Designing a minibinder against a Rhodopirellula ferredoxin

The binder covers a stretch of Rhodopirellula sp. ferredoxin where a helix lies beside a sheet, exposing leucines ringed by lysines and arginines. Every structure here is computed, and each effect comes from a model's assessment of the interface, with nothing measured.

Target: MIRLLAKGHFHELIRFPEPKREENNVAERGLKQARQKLKKSKLAEKGRLILMCNDRREAGCASVQQMTQSWKYLKQRLREEGLSQSGGTARLGLQCCGVCKAGPIVMIVPDGVWYGRCTPEVLERIIQEHLIGGNIVEEFVIGEQCFSPVPDSDSTT

Starting 89-residue minibinder: MSKREKFLVIFPYKDGDEIRALIVEIEFSEDDPDEIILNPYEPEPAKPVLDSDGEEVYEVTFQGTTYYVKPEEDETFQLIKEVLKILLQ

A model of the two together, with the target as the first chain:
């Protein structure tokens, strides 16, 4: 019995990772392509992110028509208000699994505020009062969540 | 109908003493480069193994298919990972 199991020779002789398969090649190519598209979108360069339900195939937290309408309205209004520029706000869609209610649902990152019933009318209030005015639209809040700490919390006097 | 591309992406991560995988299908639109849709799945266990070069990779089985993935440390995905962790709790 060899007591050298920690040596690399034993591992290399007994444990071979499976050779590349077509599924692995697809996953590796998918990662690279997703990275390229995310870099083009400049998602990481935004200061704020709006997560919105946008399941185009099934009614979940709202009808497909309503989710599509709100998604498009948000895009247009962020652009018109000059909020979609560098350092501004990006949309990020979520495919709903059918468990949500009171939709369309929106979550603002890093603010940590969840909004429900986000029709174009409610989104406009969120844009004007929250994104521009800095005030949470309390009537439509359905949840709050602490997001990652910001560096300025270290300078509390 | 606009043309849409979907990519399966698997992120190994440590959850306490366990190693798990965040699994997401990321959907892009050719007509609107700012349209990014996430379809997250339940996390799966991840198992560290050695590849033929002796480098550590993670074995993840998802929907009956086995994938071998490396940790992704590119900051491009950091926001996506944080969103996924929030959503999947």
């Amino acid at each position: 019995m060899i007591r050298l199991l920690a040596k690399g020779h034993f591992h290399e002789l007994i444990r071979f990772p499976e050779p590349k398969r077509e599924e692995n090649n697809v996953a590796e190519r998918g990662l690279k392509q997703a990275r390229q598209k995310l870099k083009k979108s400049k998602l990481a360069e935004k200061g704020r992110l709006i997560l919105m339900c946008n399941d185009r195939r099934e009614a979940g937290c709202a009808s497909v028509q309503q989710m599509t309408q709100s998604w498009k309205y948000l895009k247009q209004r962020l652009r018109e208000e000059g909020l979609s520029q560098s350092g501004g706000t990006a949309r990020l869609g979520l495919q709903c699994c059918g468990v949500c209610k009171a939709g369309p649902i929106v979550m603002i990152v890093p603010d940590g505020v969840w909004y429900g019933r986000c029709t174009p009318e409610v989104l406009e209030r969120i844009i004007q009062e929250h994104l521009i005015g800095g005030n949470i639209v309390e009537e439509f809040v359905i949840g709050e969540q602490c997001f990652s700490p910001v560096p300025d919390s270290d300078s509390t006097t | 109908m606009s043309k849409r591309e979907k990519f399966l992406v698997i992120f190994p991560y440590k959850d306490g003493d366990e190693i798990r995988a965040l699994i997401v299908e990321i959907e892009f639109s050719e007509d609107d480069p700012d349209e990014i849709i996430l379809n997250p799945y339940e996390p799966e266990p991840a198992k560290p193994v050695l590849d033929s070069d002796g480098e550590e990779v993670y074995e993840v089985t998802f929907q009956g298919t086995t994938y071998y993935v490396k940790p992704e440390e590119d900051e491009t995905f950091q926001l996506i990972k944080e969103v996924l962790k929030i959503l999947l709790q």

Swaps always name binder residues, and each variant is built on and compared with the running best.

Q: F7, on the binder's first strand, lies against target G30, Q33, A34 and K37. What does F7Y do?

A: It is predicted to be neutral. Tyrosine keeps these contacts except A34, so the added hydroxyl seems to offer little.

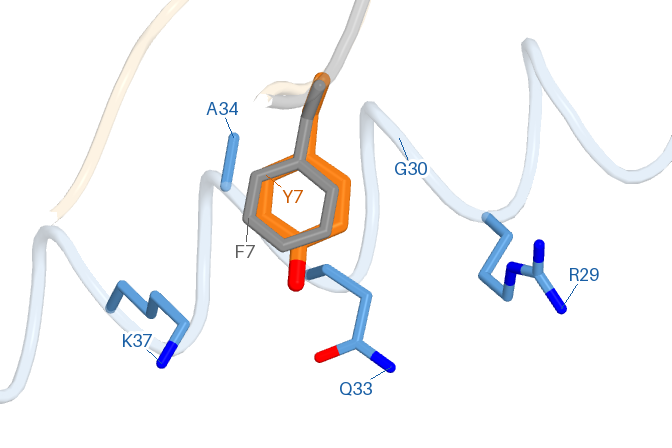
F7Y near target G30, Q33, A34 and K37, with the old side chain gray, the new one orange and target residues blue. Throughout, dashed lines are the polar contacts of just the one model drawn; the description keeps to bonds found in a majority of the models.

Q: What if F7Y is joined by T76L, replacing a helix threonine that touches target R35 and L38?

A: This variant ranks worse. The binder shifts, Y7 hydrogen-bonds to target Q33, and L76 meets target L38, K39 and A44. Since F7Y alone is neutral, leucine is the likelier cause, perhaps too greasy for this charged rim.

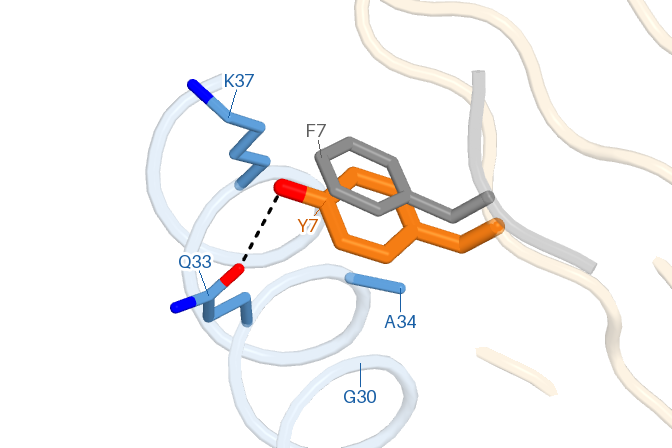
F7Y with target G30, Q33, A34 and K37.

Q: Loop residue S52 has no lasting hold on the target. How does S52P fare?

A: It ranks about level. Proline reaches target F16, while binder D74 loses its salt bridge to target K39; the effects may cancel.

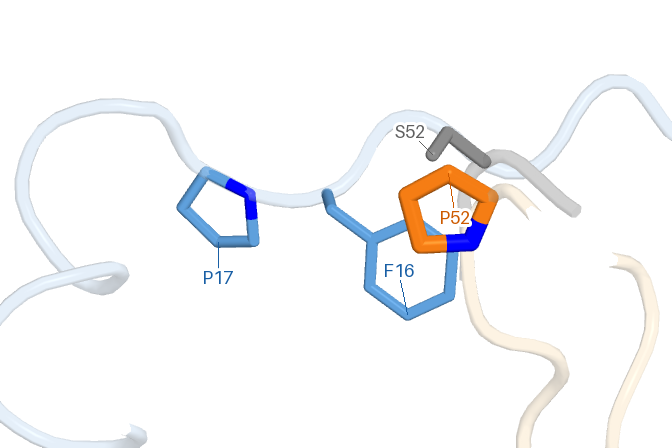
S52P beside target F16 and P17.

Q: E35, on the binder's third strand, forms a salt bridge with target R56 and touches and hydrogen-bonds to target W71. What about E35D?

A: The swap is expected to enhance affinity and joins the running best. Aspartate keeps the bridge and the W71 contact, without the hydrogen bond. The shorter acid may let the binder settle differently: it shifts, pairing D34 with target R91 and V49 with target F16.

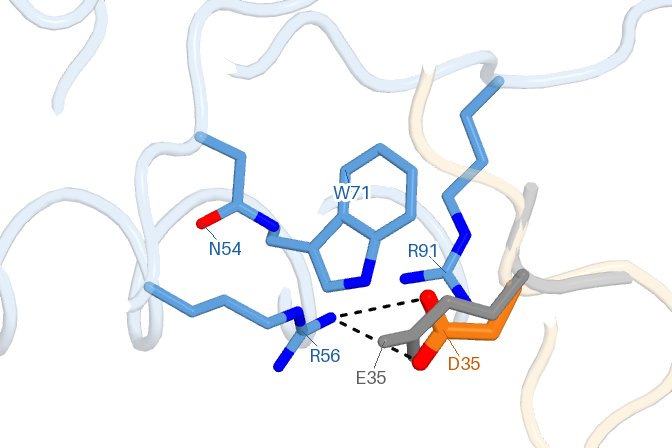
E35D among target N54, R56, W71 and R91.

Q: Strand residue T65 only grazes target E23. Does T65K matter?

A: No real change is predicted. Lysine also just brushes E23, forming no salt bridge despite the opposite charge.

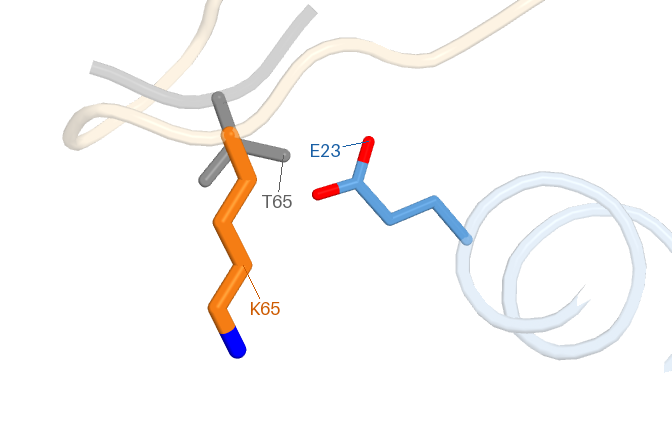
T65K near target E23.

Q: I36 rests on target L92, and its backbone hydrogen-bonds to that of target G93. What follows from I36M?

A: The variant is expected to be a weaker binder. Methionine keeps both and adds target L38, but the binder moves, losing the D34 and V49 contacts gained earlier. Branched isoleucine may steady the strand better.

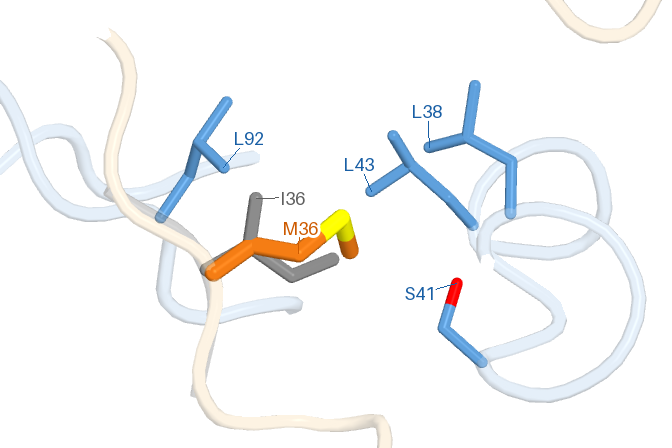
I36M with target L38, S41, L43 and L92.

Q: Strand residue D51 brushes target R15. What does D51I bring?

A: It scores about the same. Isoleucine finds no regular partner, suggesting a peripheral position.

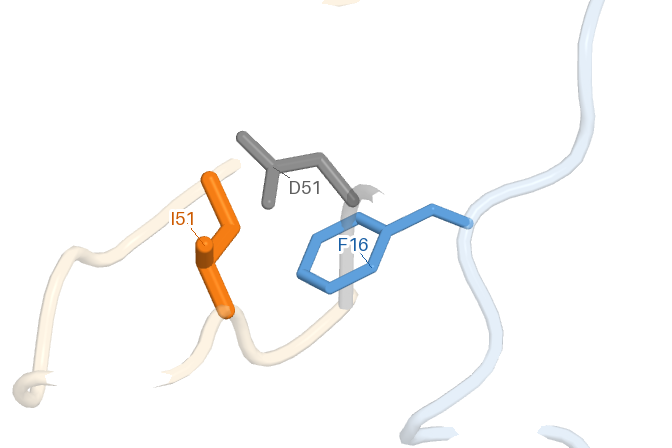
D51I near target F16, with the old binder laid onto the new pose.

Q: Helix residue F77 nestles against target L31, A34, R35 and L38. How does F77M compare?

A: The prediction is neutral. Methionine keeps all but L31, and as the binder shifts, other contacts come and go. A long hydrophobic chain can apparently stand in for the ring.

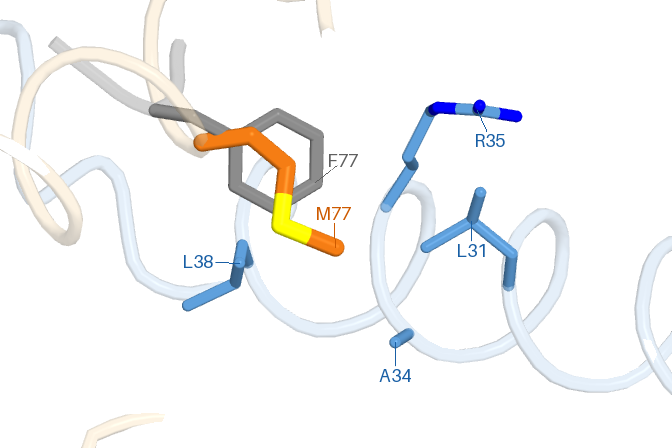
F77M against target L31, A34, R35 and L38.

Q: L79, on the same helix, lightly touches target L43 and L49. What happens with L79K?

A: It is predicted to be beneficial and is carried forward. In a shifted pose, lysine lies along target L43, K46 and L49 and hydrogen-bonds to the K46 backbone. Its hydrocarbon stem probably serves the leucines while its amine anchors the tip.

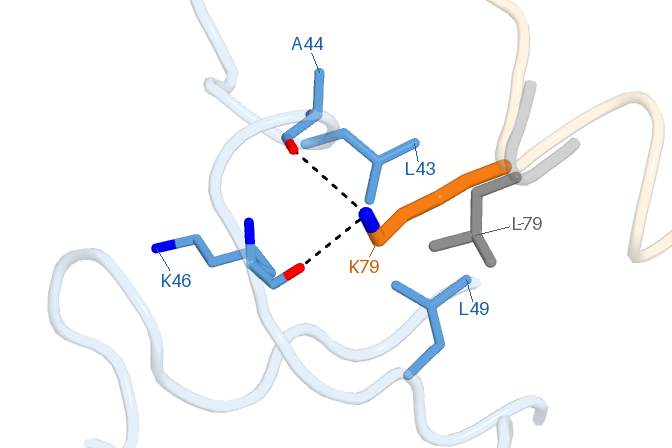
L79K with target L43, A44, K46 and L49.

Q: Strand residue F28 contacts target A34, K37 and L38, while loop residue E42 has no consistent target partner. What do F28W and E42Y do together?

A: This variant scores far below the running best. Tryptophan retains only K37, tyrosine stays unengaged, and binder D32 loses its bridge to target R91. The larger ring may fit poorly, though neither swap is tested alone.

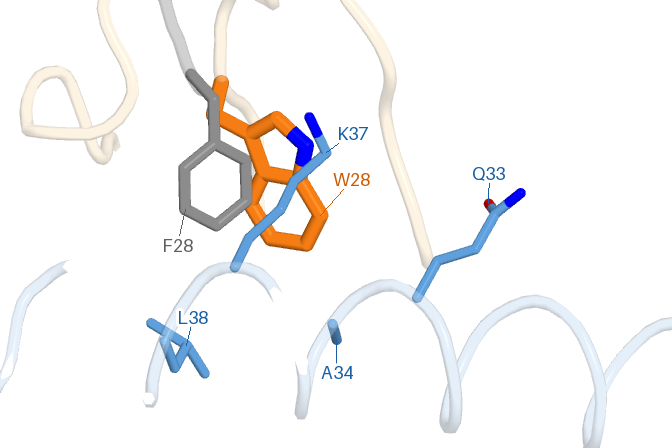
F28W beside target Q33, A34, K37 and L38.

Q: F7 still lies on target G30, Q33, A34 and K37, and D34 now just skims target R91. What about F7V with D34E?

A: The pair ranks better, and both enter the running best. Valine touches only target G30, glutamate grazes target S41, K46 and R91, and binder E5 gains a hydrogen bond to target Q33. Less bulk may allow the accompanying shift, but neither swap can be credited separately.

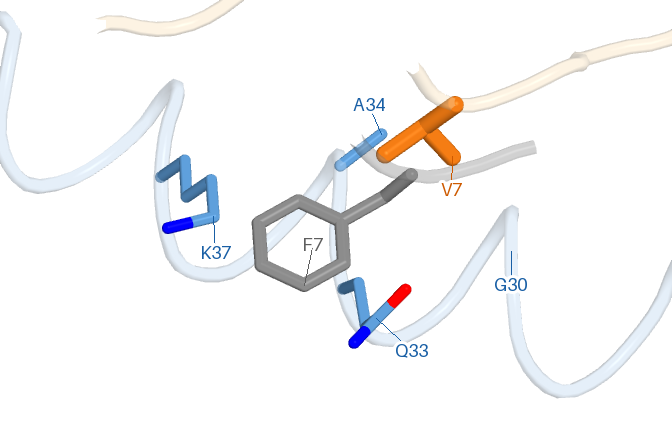
F7V with target G30, Q33, A34 and K37.

Q: Loop residue Q63 makes no sustained target contact. What is the effect of Q63E?

A: Predicted affinity is essentially unchanged. Glutamate is equally unengaged, so its charge probably goes unused.

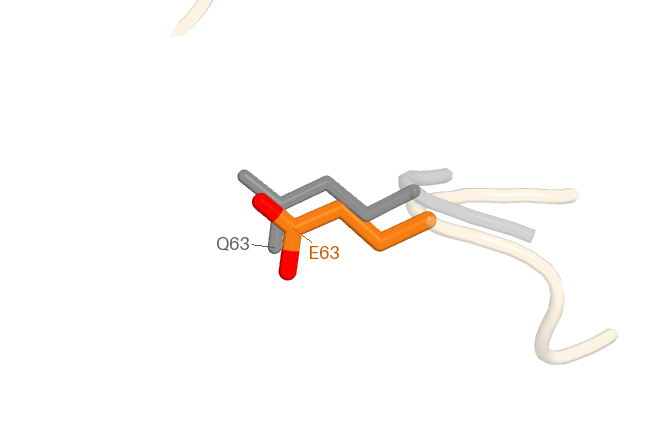
Q63E, with no target residue close enough to draw.

Q: Helix residue K81 also lacks a regular target partner. How does K81M fare?

A: It ranks far worse. Methionine has no partner either, but binder E72 loses target L31, and binder D74 and T76 lose target R35. The effect seems indirect; the contacts do not reveal its cause.

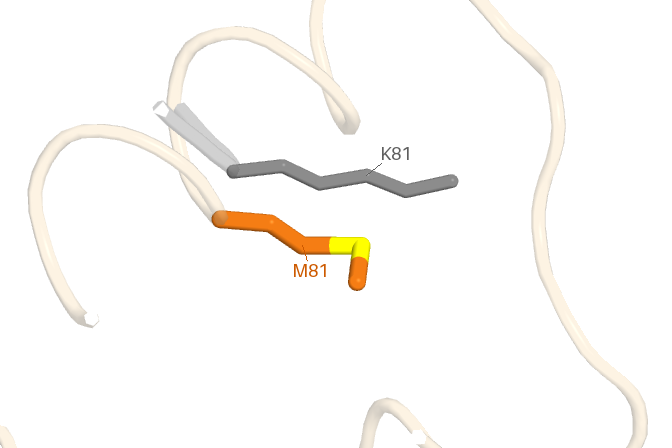
K81M, with no target residue in drawing range.

Q: Strand residue R4 touches the like-charged target R56, and T76 touches target R35 and L38. What comes of R4Y with T76A?

A: Together they are expected to reduce affinity. Tyrosine stays on R56, and alanine meets target L38, L43 and A44. The binder shifts, gaining a bridge from E27 to target R56 but losing those of D32 and D35, which may outweigh any relief from repulsion.

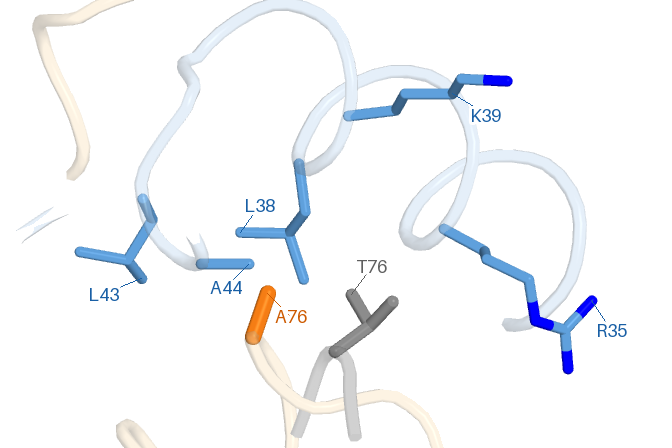
T76A among target R35, L38, K39, L43 and A44.

Q: How does T76A do alone, replacing that same threonine on target R35 and L38?

A: It scores below the running best, so it can do harm without R4Y. Alanine again meets target L38, L43 and A44, while binder D74 loses its bridge to target R35. As with leucine, losing a polar group may be the cost.

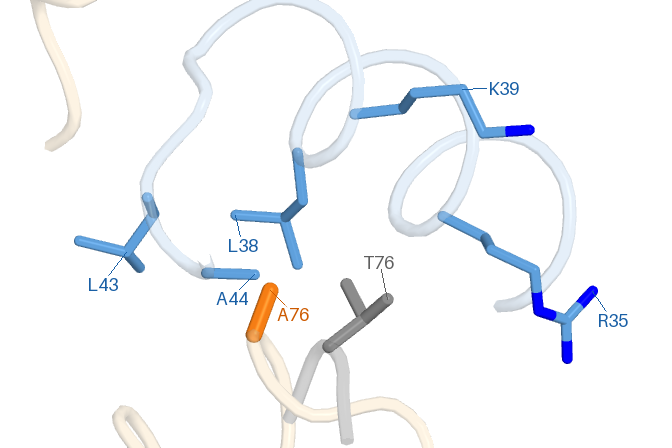
T76A alone, with target R35, L38, K39, L43 and A44.

Q: Strand residue P48 has no firm target contact, while F77 covers target L31, A34, R35 and L38. What do P48N and F77V yield?

A: A much weaker binder is predicted. Asparagine grazes target I14, and valine holds only R35. Valine may be too short where methionine suffices, though P48N could share the blame.

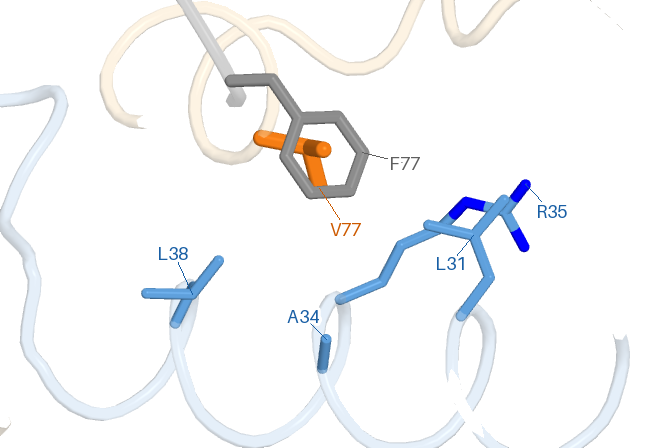
F77V facing target L31, A34, R35 and L38.

Q: What does T76D do in place of the threonine touching target R35 and L38?

A: It is predicted to be neutral. Aspartate trades those contacts for a salt bridge with target K39, consistent with a preference for polarity here.

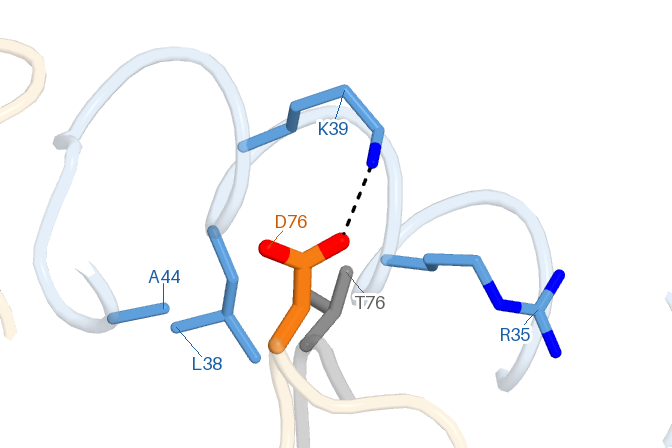
T76D near target R35, L38, K39 and A44.

Q: Binder L38 sits on target L92 and forms backbone hydrogen bonds with target G93 and Q95. What about L38R?

A: It ranks far worse, and the model cannot place the binder reliably, so its contacts are uncertain. A long, charged side chain probably clashes with this hydrophobic strand junction.

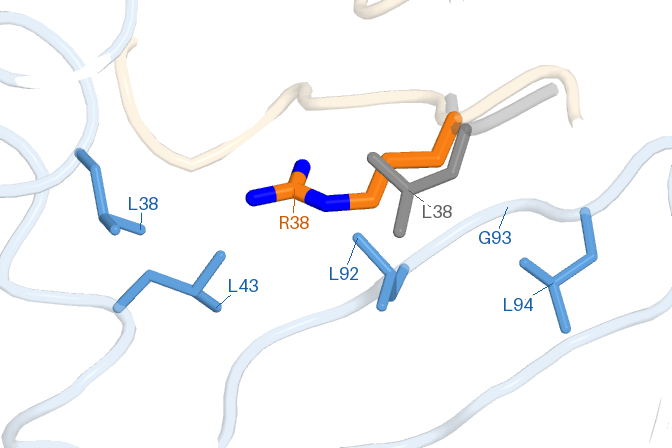
L38R with target L38, L43, L92, G93 and L94.

The overall best carries F7V, D34E, E35D and L79K. It ranks far better than the start, with a confidently predicted interface.

Final design: MSKREKVLVIFPYKDGDEIRALIVEIEFSEDDPEDIILNPYEPEPAKPVLDSDGEEVYEVTFQGTTYYVKPEEDETFQKIKEVLKILLQ

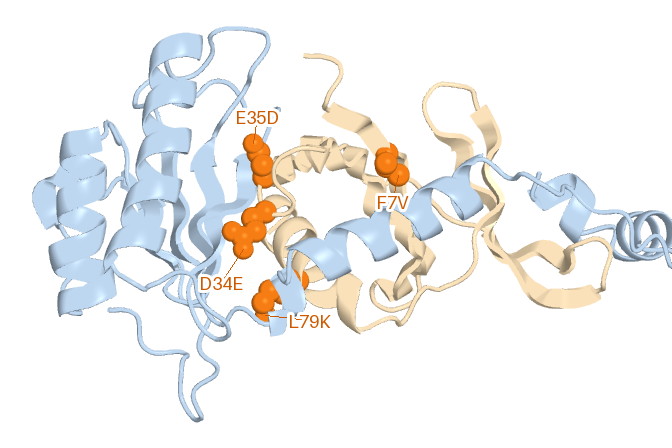
The final complex, with the target pale blue, the binder pale orange and changed side chains as orange spheres.

The predictions favor a binder strand that pairs with target G93 and Q95, with I36 and L38 against target L92. Binder F28 and F77 cover the target helix around A34 and L38, and methionine is tolerated at 77. Around this core, they favor a short acid at binder 35 facing target R56, lysine at 79 reaching the target K46 backbone, a polar residue at 76 and the original K81. Valine at 7 is favored in combination with glutamate at 34.

They disfavor arginine at binder 38, methionine at 36 or 81, and nonpolar replacements at 76. Tryptophan at 28 and valine at 77 are also suspect, though each is seen only alongside another swap.